# Nanobody substitutions against HypA

The target is the hydrogenase maturation factor HypA from the PVC group.

Target sequence: MHEMSIAIEIVHQAERIAREHQASRVDEIEVEVGVMQQVVHEALHLAFEAAVEQTWLQGVKLRITEEPLAAICDDCQNTFTPQIDCFVCPRCGQANARITAGDQILLKSMVCQTPEETAES

Starting nanobody, numbered sequentially rather than by an antibody scheme: QVQLVESGGALVQPGGSLRLSCAASGFTVSYNSMRWYRQAPGKEREWVAGMLGFYGITSYEDSVKGRFTISRDDARNTVYLQMNSLKPEDTAVYYCNVQYLGNYWGQGTQVTVSS

Modelled complex:
């Protein structure tokens, strides 16, 4: 369910971006997944294959990369890599940290082809 | 399909309280950082509060600390903003936000604190 929701949204964003750039084909989509998303990569690949089936995006390559956690302690300004279940600052022992990386899921890049590049040259 | 729907905005007197709701669909609230923003007339939209990912670490803009509380109900896939000790300067349209491949906003809910 979580991975299927992500896959559906990847298709939605890829279609939007492809329209904005008048792309005739999308060859590759790179998605960066923060570890806080707790995504099973194999499940996301399967969900994505299902989501693009019978669409014009069928056959597009999905590349998934993972972003590790990063945090900064608001009490002592120490930057550290927390464990997913432990946000205690290793320097001062306080649990007052902000996550600065690893909590999002981003469409990092798309490789597209446009007919306008070929038709107008 | 990602959607955010805010509700609970109203007219209140100074010192009053309101609870805003942000009902989310198309993604799981508990896996994502959820944020509240507000926009007063003639001003830019400003961040108010955030709740970070699975463990629910909260943060607040300085002017609302101690008065506002962000929370969530995972079973209802909903985020809340409890606003206490409201002041006229809290008057704004309040927006829920998530970065989930795209950047998504709700339609906003109007909070008016009459002096």
């Amino acid at each position: 369910m979580h991975e299927m929701s992500i896959a559906i949204e990847i298709v939605h964003q890829a279609e939007r971006i492809a329209r904005e750039h008048q792309a005739s084909r999308v060859d590759e989509i790179e998605v960066e997944v923060g570890v806080m998303q707790q995504v099973v990569h194999e499940a996301l690949h399967l969900a994505f294959e299902a989501a693009v089936e019978q669409t014009w995006l069928q056959g597009v390559k999905l590349r998934i990369t993972e972003e590790p956690l990063a945090a900064i302690c608001d009490d002592c300004q120490n930057t550290f890599t927390p464990q997913i279940d432990c946000f205690v600052c290793p320097r001062c022992g306080q649990a007052n940290a902000r996550i600065t990386a690893g909590d999002q899921i981003l469409l990092k890049s798309m490789v597209c082809q446009t007919p306008e590049e070929t038709a107008e040259s | 399909q990602v959607q955010l729907v805010e509700s609970g905005g109203a007219l209140v007197q100074p010192g009053g309280s309101l609870r805003l709701s942000c009902a989310a669909s198309g993604f799981t609230v508990s896996y994502n950082s959820m944020r509240w923003y507000r926009q007063a007339p003639g001003k830019e939209r400003e961040w108010v509060a955030g709740m970070l990912g699975f463990y629910g670490i909260t943060s607040y803009e300085d002017s609302v600390k101690g008065r506002f509380t962000i929370s969530r109900d995972d079973a209802r896939n909903t985020v809340y903003l409890q606003m206490n000790s409201l002041k006229p300067e809290d008057t704004a349209v309040y927006y829920c936000n998530v970065q989930y491949l795209g950047n998504y906003w709700g339609q906003g809910t109007q909070v008016t604190v009459s002096s």

All structures and binding effects here were predicted by computation, and none is an experimental finding.

## 1. Phe54→Tyr/Gln99→Leu

The predicted affinity of the Phe54→Tyr/Gln99→Leu variant came out behind the starting nanobody, which remained the running best. In the binder, CDR2 Phe54 had grazed target Met36 and Gln38, while CDR3 Gln99 had rested against target Leu106. Leucine beside leucine sounds reasonable, but the variant could not be placed reliably on the target, and neither substitution could be blamed individually.

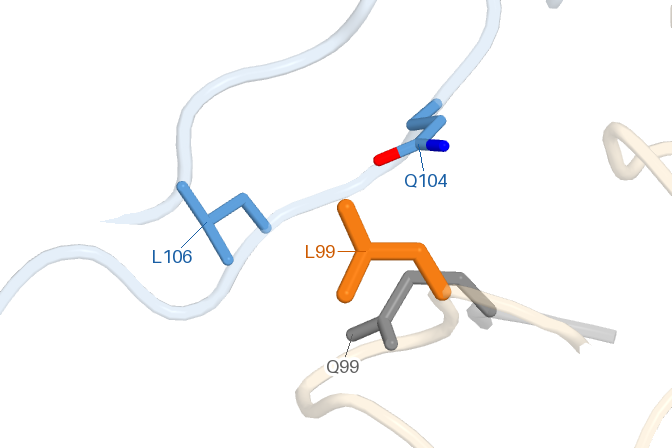
Binder Gln99→Leu near target Gln104 and Leu106, with the old side chain gray, the new one orange and target residues blue. Dashes in these pictures mark polar contacts in a single prediction; the text goes by what most predictions agree on, which may be fewer bonds.

## 2. Tyr104→Asp

Tyr104→Asp was a predicted loss for binding and was dropped. This CDR3 tyrosine had lain against Glu9 on a target helix and hydrogen-bonded to both Glu9 and Gln13. The variant had no dependable binding pose. Aspartate probably lacked the reach for those bonds, and it would have brought a negative charge toward an acidic residue.

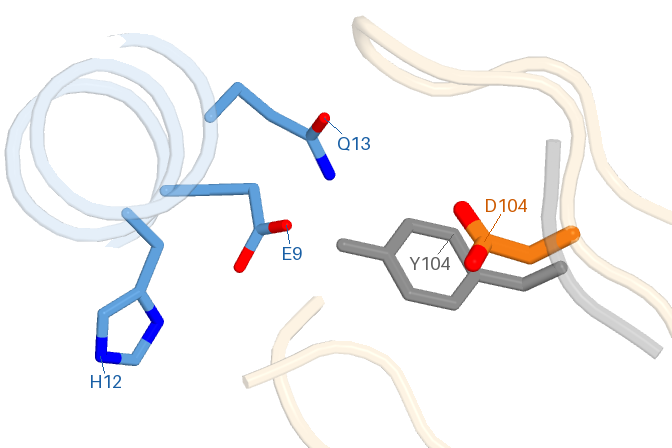
Binder Tyr104→Asp beside target Glu9, His12 and Gln13.

## 3. Phe54→Trp

Carrying Phe54→Trp, the binder formed a stronger predicted interaction than the running best and took its place. Where phenylalanine had only skimmed target Met36 and Gln38, tryptophan settled against both, plausibly because its larger ring spanned the gap. The gain came despite lost contacts in CDR3, between binder Tyr100 and target Ile105 and between binder Leu101 and target Val31.

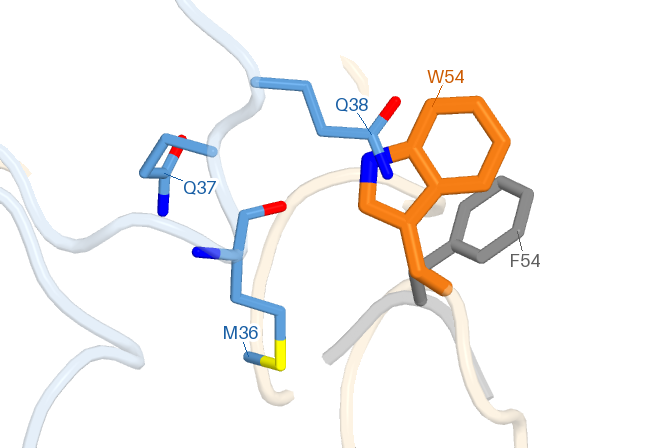
Binder Phe54→Trp with target Met36, Gln37 and Gln38.

## 4. Thr28→Val

Thr28→Val reduced predicted target engagement relative to the running best and was not kept. The CDR1 threonine had made no steady contact with the target, and valine only brushed target His2. Elsewhere, binder Val2 gained contact with target Glu9, as did binder Leu101 with target Val31. These added contacts did not explain the decline.

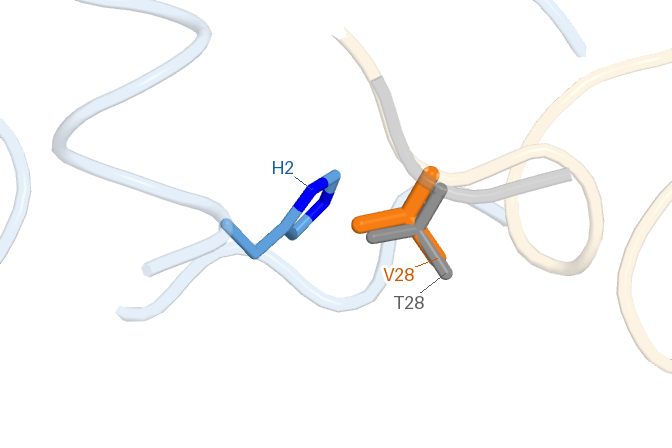
Binder Thr28→Val near target His2.

## 5. Arg35→Leu/Leu101→Gly

For Arg35→Leu/Leu101→Gly, the result was a large predicted loss in binding, and the pair was discarded. Binder Arg35 in CDR1 had lightly touched target Asp103 and Gln104. Binder Leu101 in CDR3 had nestled between the target's helix (Glu9, Ile10) and strand (Ile105, Leu106, Leu107), with a backbone-to-backbone hydrogen bond to Ile105.

No reliable complex emerged. Glycine would have emptied a largely hydrophobic site, but a positive charge disappeared at the same time, so either change could have been responsible.

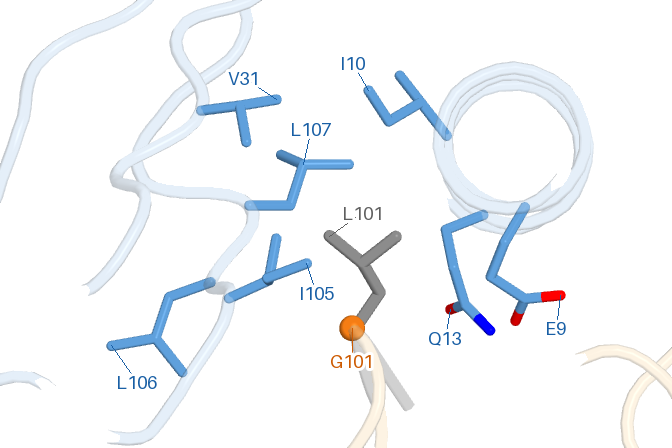
Binder Leu101→Gly, laid onto the earlier design's pose, among target Glu9, Ile10, Val31 and Ile105 to Leu107.

## 6. Leu52→Ile/Tyr104→Glu

The computed affinity of the Leu52→Ile/Tyr104→Glu variant fell far behind the running best, which stayed in place. Binder Leu52 in CDR2 had sat against a hydrophobic patch of target Met36, Phe87 and Ile99, while binder Tyr104 had bonded to target Glu9 and Gln13.

The variant's position on the target was uncertain. As in design 2, an acid near Glu9 was a likely liability. Isoleucine branches closer to the backbone and may also have fitted its patch poorly, but it was not tested alone.

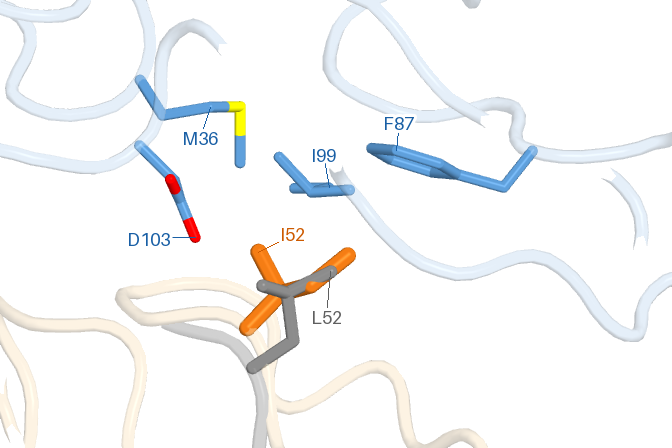
Binder Leu52→Ile beside target Met36, Phe87, Ile99 and Asp103.

## 7. Gly102→Tyr

Gly102→Tyr was roughly binding-neutral in the prediction, so the running best kept its glycine. That CDR3 residue had made only glancing contact with target Glu9 and Gln13, whereas tyrosine lay against Gln13 and Arg16. There was evidently room for a ring, but covering these polar, flexible side chains seemed to earn little.

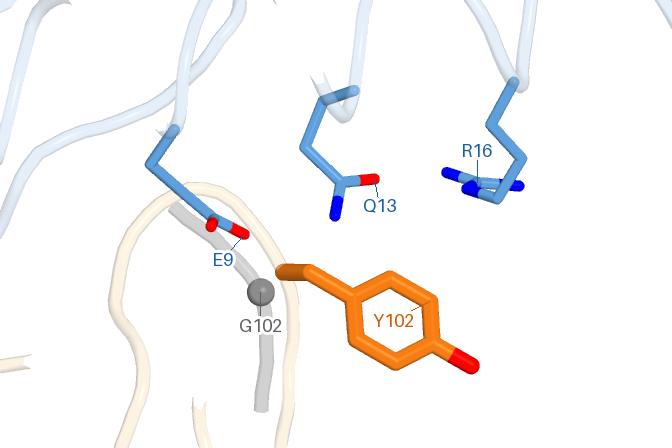
Binder Gly102→Tyr near target Glu9, Gln13 and Arg16.

## 8. Arg35→Ser

Carrying Arg35→Ser, the binder had a far weaker predicted interaction than the running best, and arginine was retained. Although it had only grazed target Asp103 and Gln104, replacing it left no trustworthy pose. Its positive charge near Asp103, or its support of the binder's own structure, may have mattered more than that light contact suggested. Losing it could also have contributed to the result of design 5.

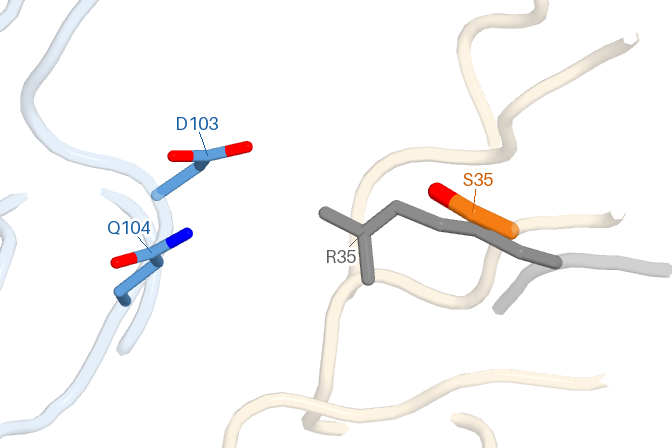
Binder Arg35→Ser near target Asp103 and Gln104.

## 9. Tyr31→Arg/Asn32→Asp

Tyr31→Arg/Asn32→Asp sharply reduced modelled target engagement, and neither substitution was carried forward. In the binder's CDR1, Tyr31 had leaned on target His2 and made a backbone hydrogen bond with target Gln37, while Asn32 had also hydrogen-bonded to Gln37.

The variant did not dock convincingly. It had traded neutral residues for charged ones, removing both an aromatic ring and an amide that could donate hydrogen bonds. Their separate costs remained unknown.

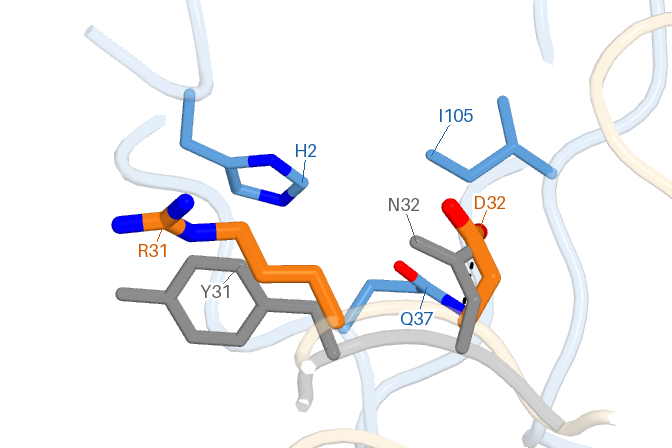
Binder Tyr31→Arg/Asn32→Asp with target His2, Gln37 and Ile105.

## 10. Tyr100→Asp

With Tyr100→Asp, predicted binding showed a large loss relative to the running best, so tyrosine stayed. This CDR3 residue had covered target Ile6 and Glu9 and hydrogen-bonded to the Ile6 backbone. No dependable pose was found for the variant. Aspartate probably suited neither neighbor, offering little nonpolar surface to the isoleucine and a like charge to the glutamate.

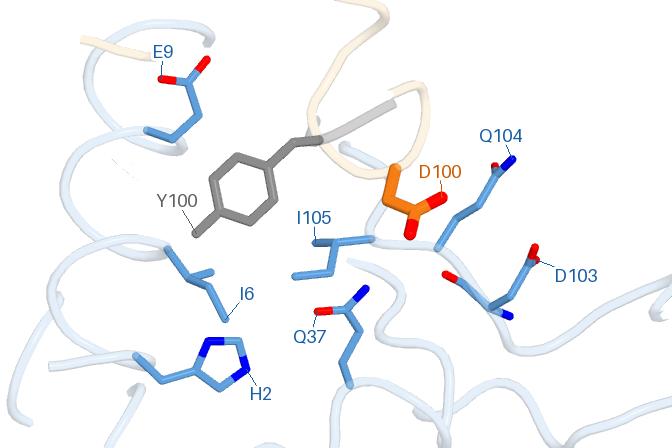
Binder Tyr100→Asp, laid onto the earlier design's pose, near target Ile6, Glu9, Asp103 and Ile105.

## 11. Ser33→His/Leu101→Phe

The predicted affinity of the Ser33→His/Leu101→Phe variant came out far ahead, making it the new running best. Binder Ser33 in CDR1 had been only loosely in touch with target Met36 and Asp103, whereas histidine pressed against Asp103 and hydrogen-bonded to it. Binder Phe101 preserved the leucine's contacts, including the backbone bond with target Ile105, and also reached target Ile6, Gln13 and Val31.

Elsewhere, binder Ile57 gained contact with target Asp85, and binder Tyr100 regained target Ile105. Binder Tyr31 lost its backbone bond with target Gln37, while binder Trp54 and Tyr55 lost contact with target Gln38 and Met36, respectively. A better-filled groove between helix and strand and a firmer polar contact were both plausible benefits, but the credit could not be divided.

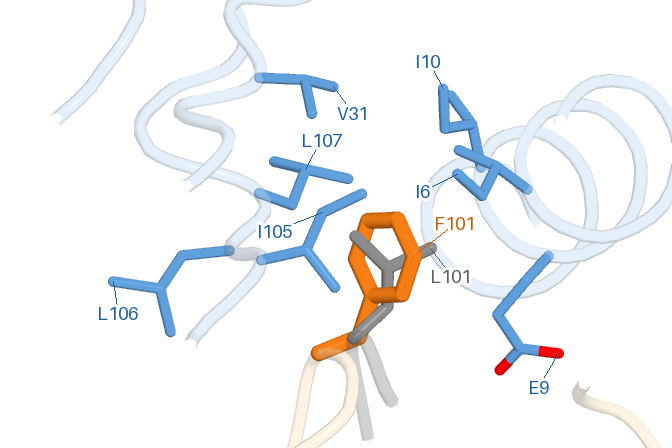
Binder Leu101→Phe among target Ile6, Glu9, Ile10, Val31 and Ile105 to Leu107.

## 12. Tyr31→Trp

Tyr31→Trp was a loss for computed binding and was set aside. The larger ring touched the same target residues as tyrosine, His2 and Gln38, while binder Tyr100 lost contact with target Ile6. The extra bulk thus found no new partner and may have nudged the neighboring CDR3 loop out of position.

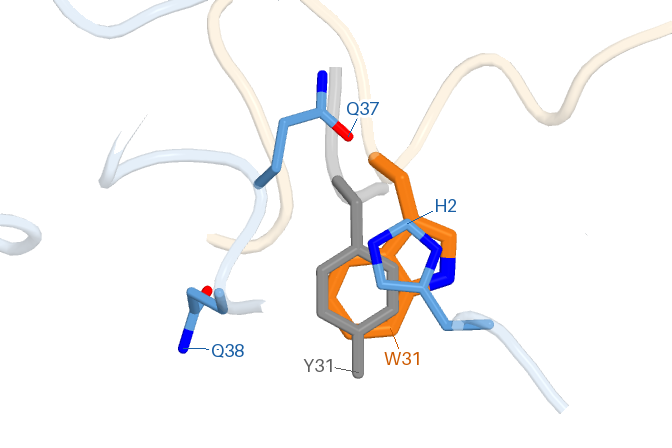
Binder Tyr31→Trp beside target His2, Gln37 and Gln38.

## 13. Tyr31→Leu

Carrying Tyr31→Leu, the binder formed a much weaker modelled interaction than the running best, which was unchanged. Leucine still met target His2 and Gln38, and binder Tyr104 even recovered a hydrogen bond to target Glu9, so the contacts did not account for the drop. Together with design 12, this suggested that a flat ring of tyrosine's size suited the site best.

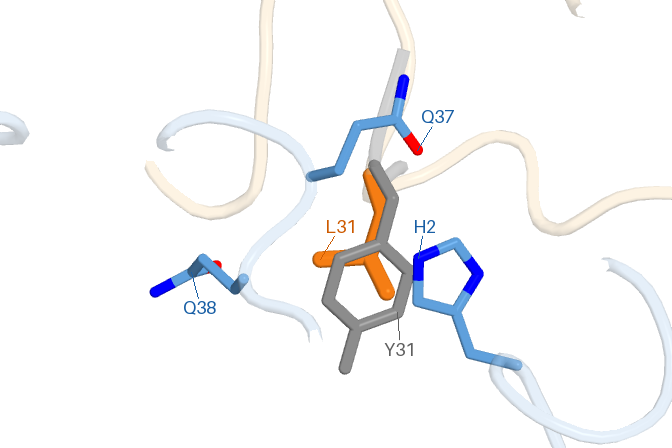
Binder Tyr31→Leu beside target His2, Gln37 and Gln38.

## 14. Tyr100→Gly

Tyr100→Gly greatly reduced predicted engagement of the target and was not adopted. The binder's tyrosine had lain across target Ile6, Glu9 and Ile105, and without it the complex could not be modelled reliably. Glycine introduced no charge, so the missing ring looked like a cause common to this result and design 10, although a more flexible CDR3 could have added to the cost.

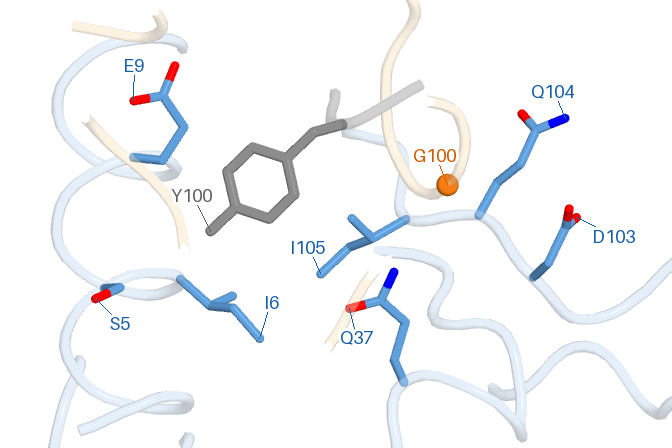
Binder Tyr100→Gly, laid onto the earlier design's pose, near target Ser5, Ile6, Glu9 and Ile105.

## 15. Tyr100→Phe

For Tyr100→Phe, the predicted result was a gain in binding, and this design became the running best. Phenylalanine kept the contacts with target Ile6, Glu9 and Ile105, and binder Tyr104 regained its hydrogen bond to target Glu9. The tyrosine's earlier bond to the Ile6 backbone had already been absent from the preceding best design. Removing the hydroxyl may therefore have spared the cost of burying an unpaired polar group while preserving the useful ring.

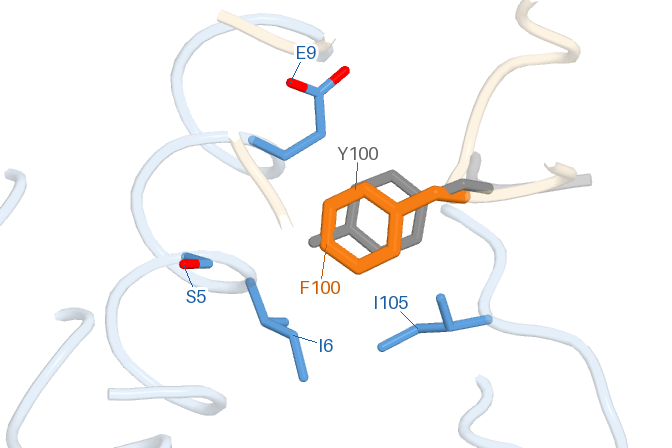
Binder Tyr100→Phe with target Ser5, Ile6, Glu9 and Ile105.

## 16. Phe101→Ser

The modelled affinity of the Phe101→Ser variant came out far behind the running best, and phenylalanine was kept. It had filled the target groove lined by Ile6, Glu9, Ile10, Gln13, Val31 and Ile105 to Leu107. The serine variant had no credible pose. Although serine could in principle make the same backbone bond with Ile105, its small polar side chain would have left the groove vacant, much as glycine would have in design 5.

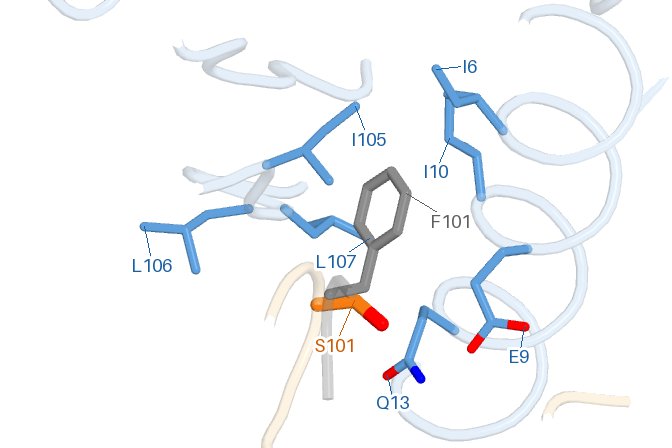
Binder Phe101→Ser, laid onto the earlier design's pose, among target Ile6, Glu9, Ile10, Gln13 and Ile105 to Leu107.

## 17. His33→Lys

His33→Lys was a predicted loss for binding and was not carried forward. The binder's histidine had hydrogen-bonded to target Asp103. Despite its complementary charge, lysine did not take over that bond and merely brushed target Met36. Binder Arg35 also lost its salt bridge to Asp103, and binder Leu52 and Ile57 lost contact with target Phe87 and Asp85, respectively.

New contacts from binder Tyr31 to target Gln37, and from binder Trp54 to target Met36 and Gln38, did not compensate. Histidine's compact shape probably fitted beside Arg35 better than another long, positive side chain.

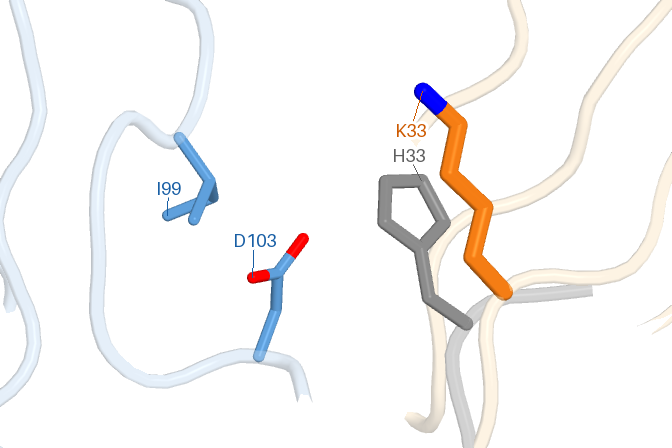
Binder His33→Lys near target Ile99 and Asp103.

## The overall best design

Design 15 was the overall best, carrying Ser33→His/Phe54→Trp/Tyr100→Phe/Leu101→Phe. Its predicted binding was far stronger than that of the starting nanobody, and its interface was modelled with confidence.

Final sequence: QVQLVESGGALVQPGGSLRLSCAASGFTVSYNHMRWYRQAPGKEREWVAGMLGWYGITSYEDSVKGRFTISRDDARNTVYLQMNSLKPEDTAVYYCNVQFFGNYWGQGTQVTVSS

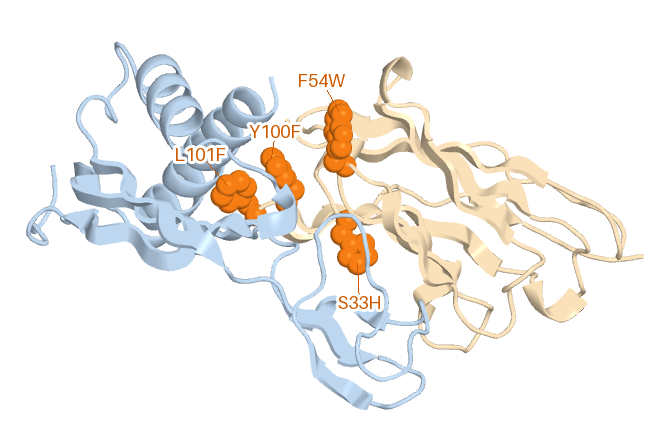
The whole final complex, with the target pale blue, the binder pale orange and side chains that differ from the start as orange spheres.

## What this target wants from a binder

The predictions favored large hydrophobic side chains at the junction of the target's first helix and its Ile105 to Leu107 strand. Binder Phe101 filled that groove and bonded to the strand's backbone, while binder Phe100 covered the adjoining Ile6, Glu9 and Ile105.

Around this core, they favored particular polar pairings: binder His33 and Arg35 with target Asp103, binder Tyr104 with target Glu9 and Gln13, and binder Tyr31 against target His2 and Gln38. Binder Asn32 bonded to target Gln37, though it was never changed alone.

In CDR2, binder Leu52 covered target Met36, Phe87 and Ile99, while binder Tyr55 and Ile57 met the target loop from Ile84 to Phe87. Their individual importance was not established. Binder Trp54 improved predicted binding when introduced, but had no steady contact in the final complex.

The predictions disfavored small or polar replacements for the binder's rings at 100 and 101, acids at 100 or 104 near target Glu9, and removal of Arg35. They also went against lysine at 33, valine at 28, and leucine or tryptophan at 31. Extra contact at the edge, as with tyrosine at 102, was not enough by itself to improve predicted binding.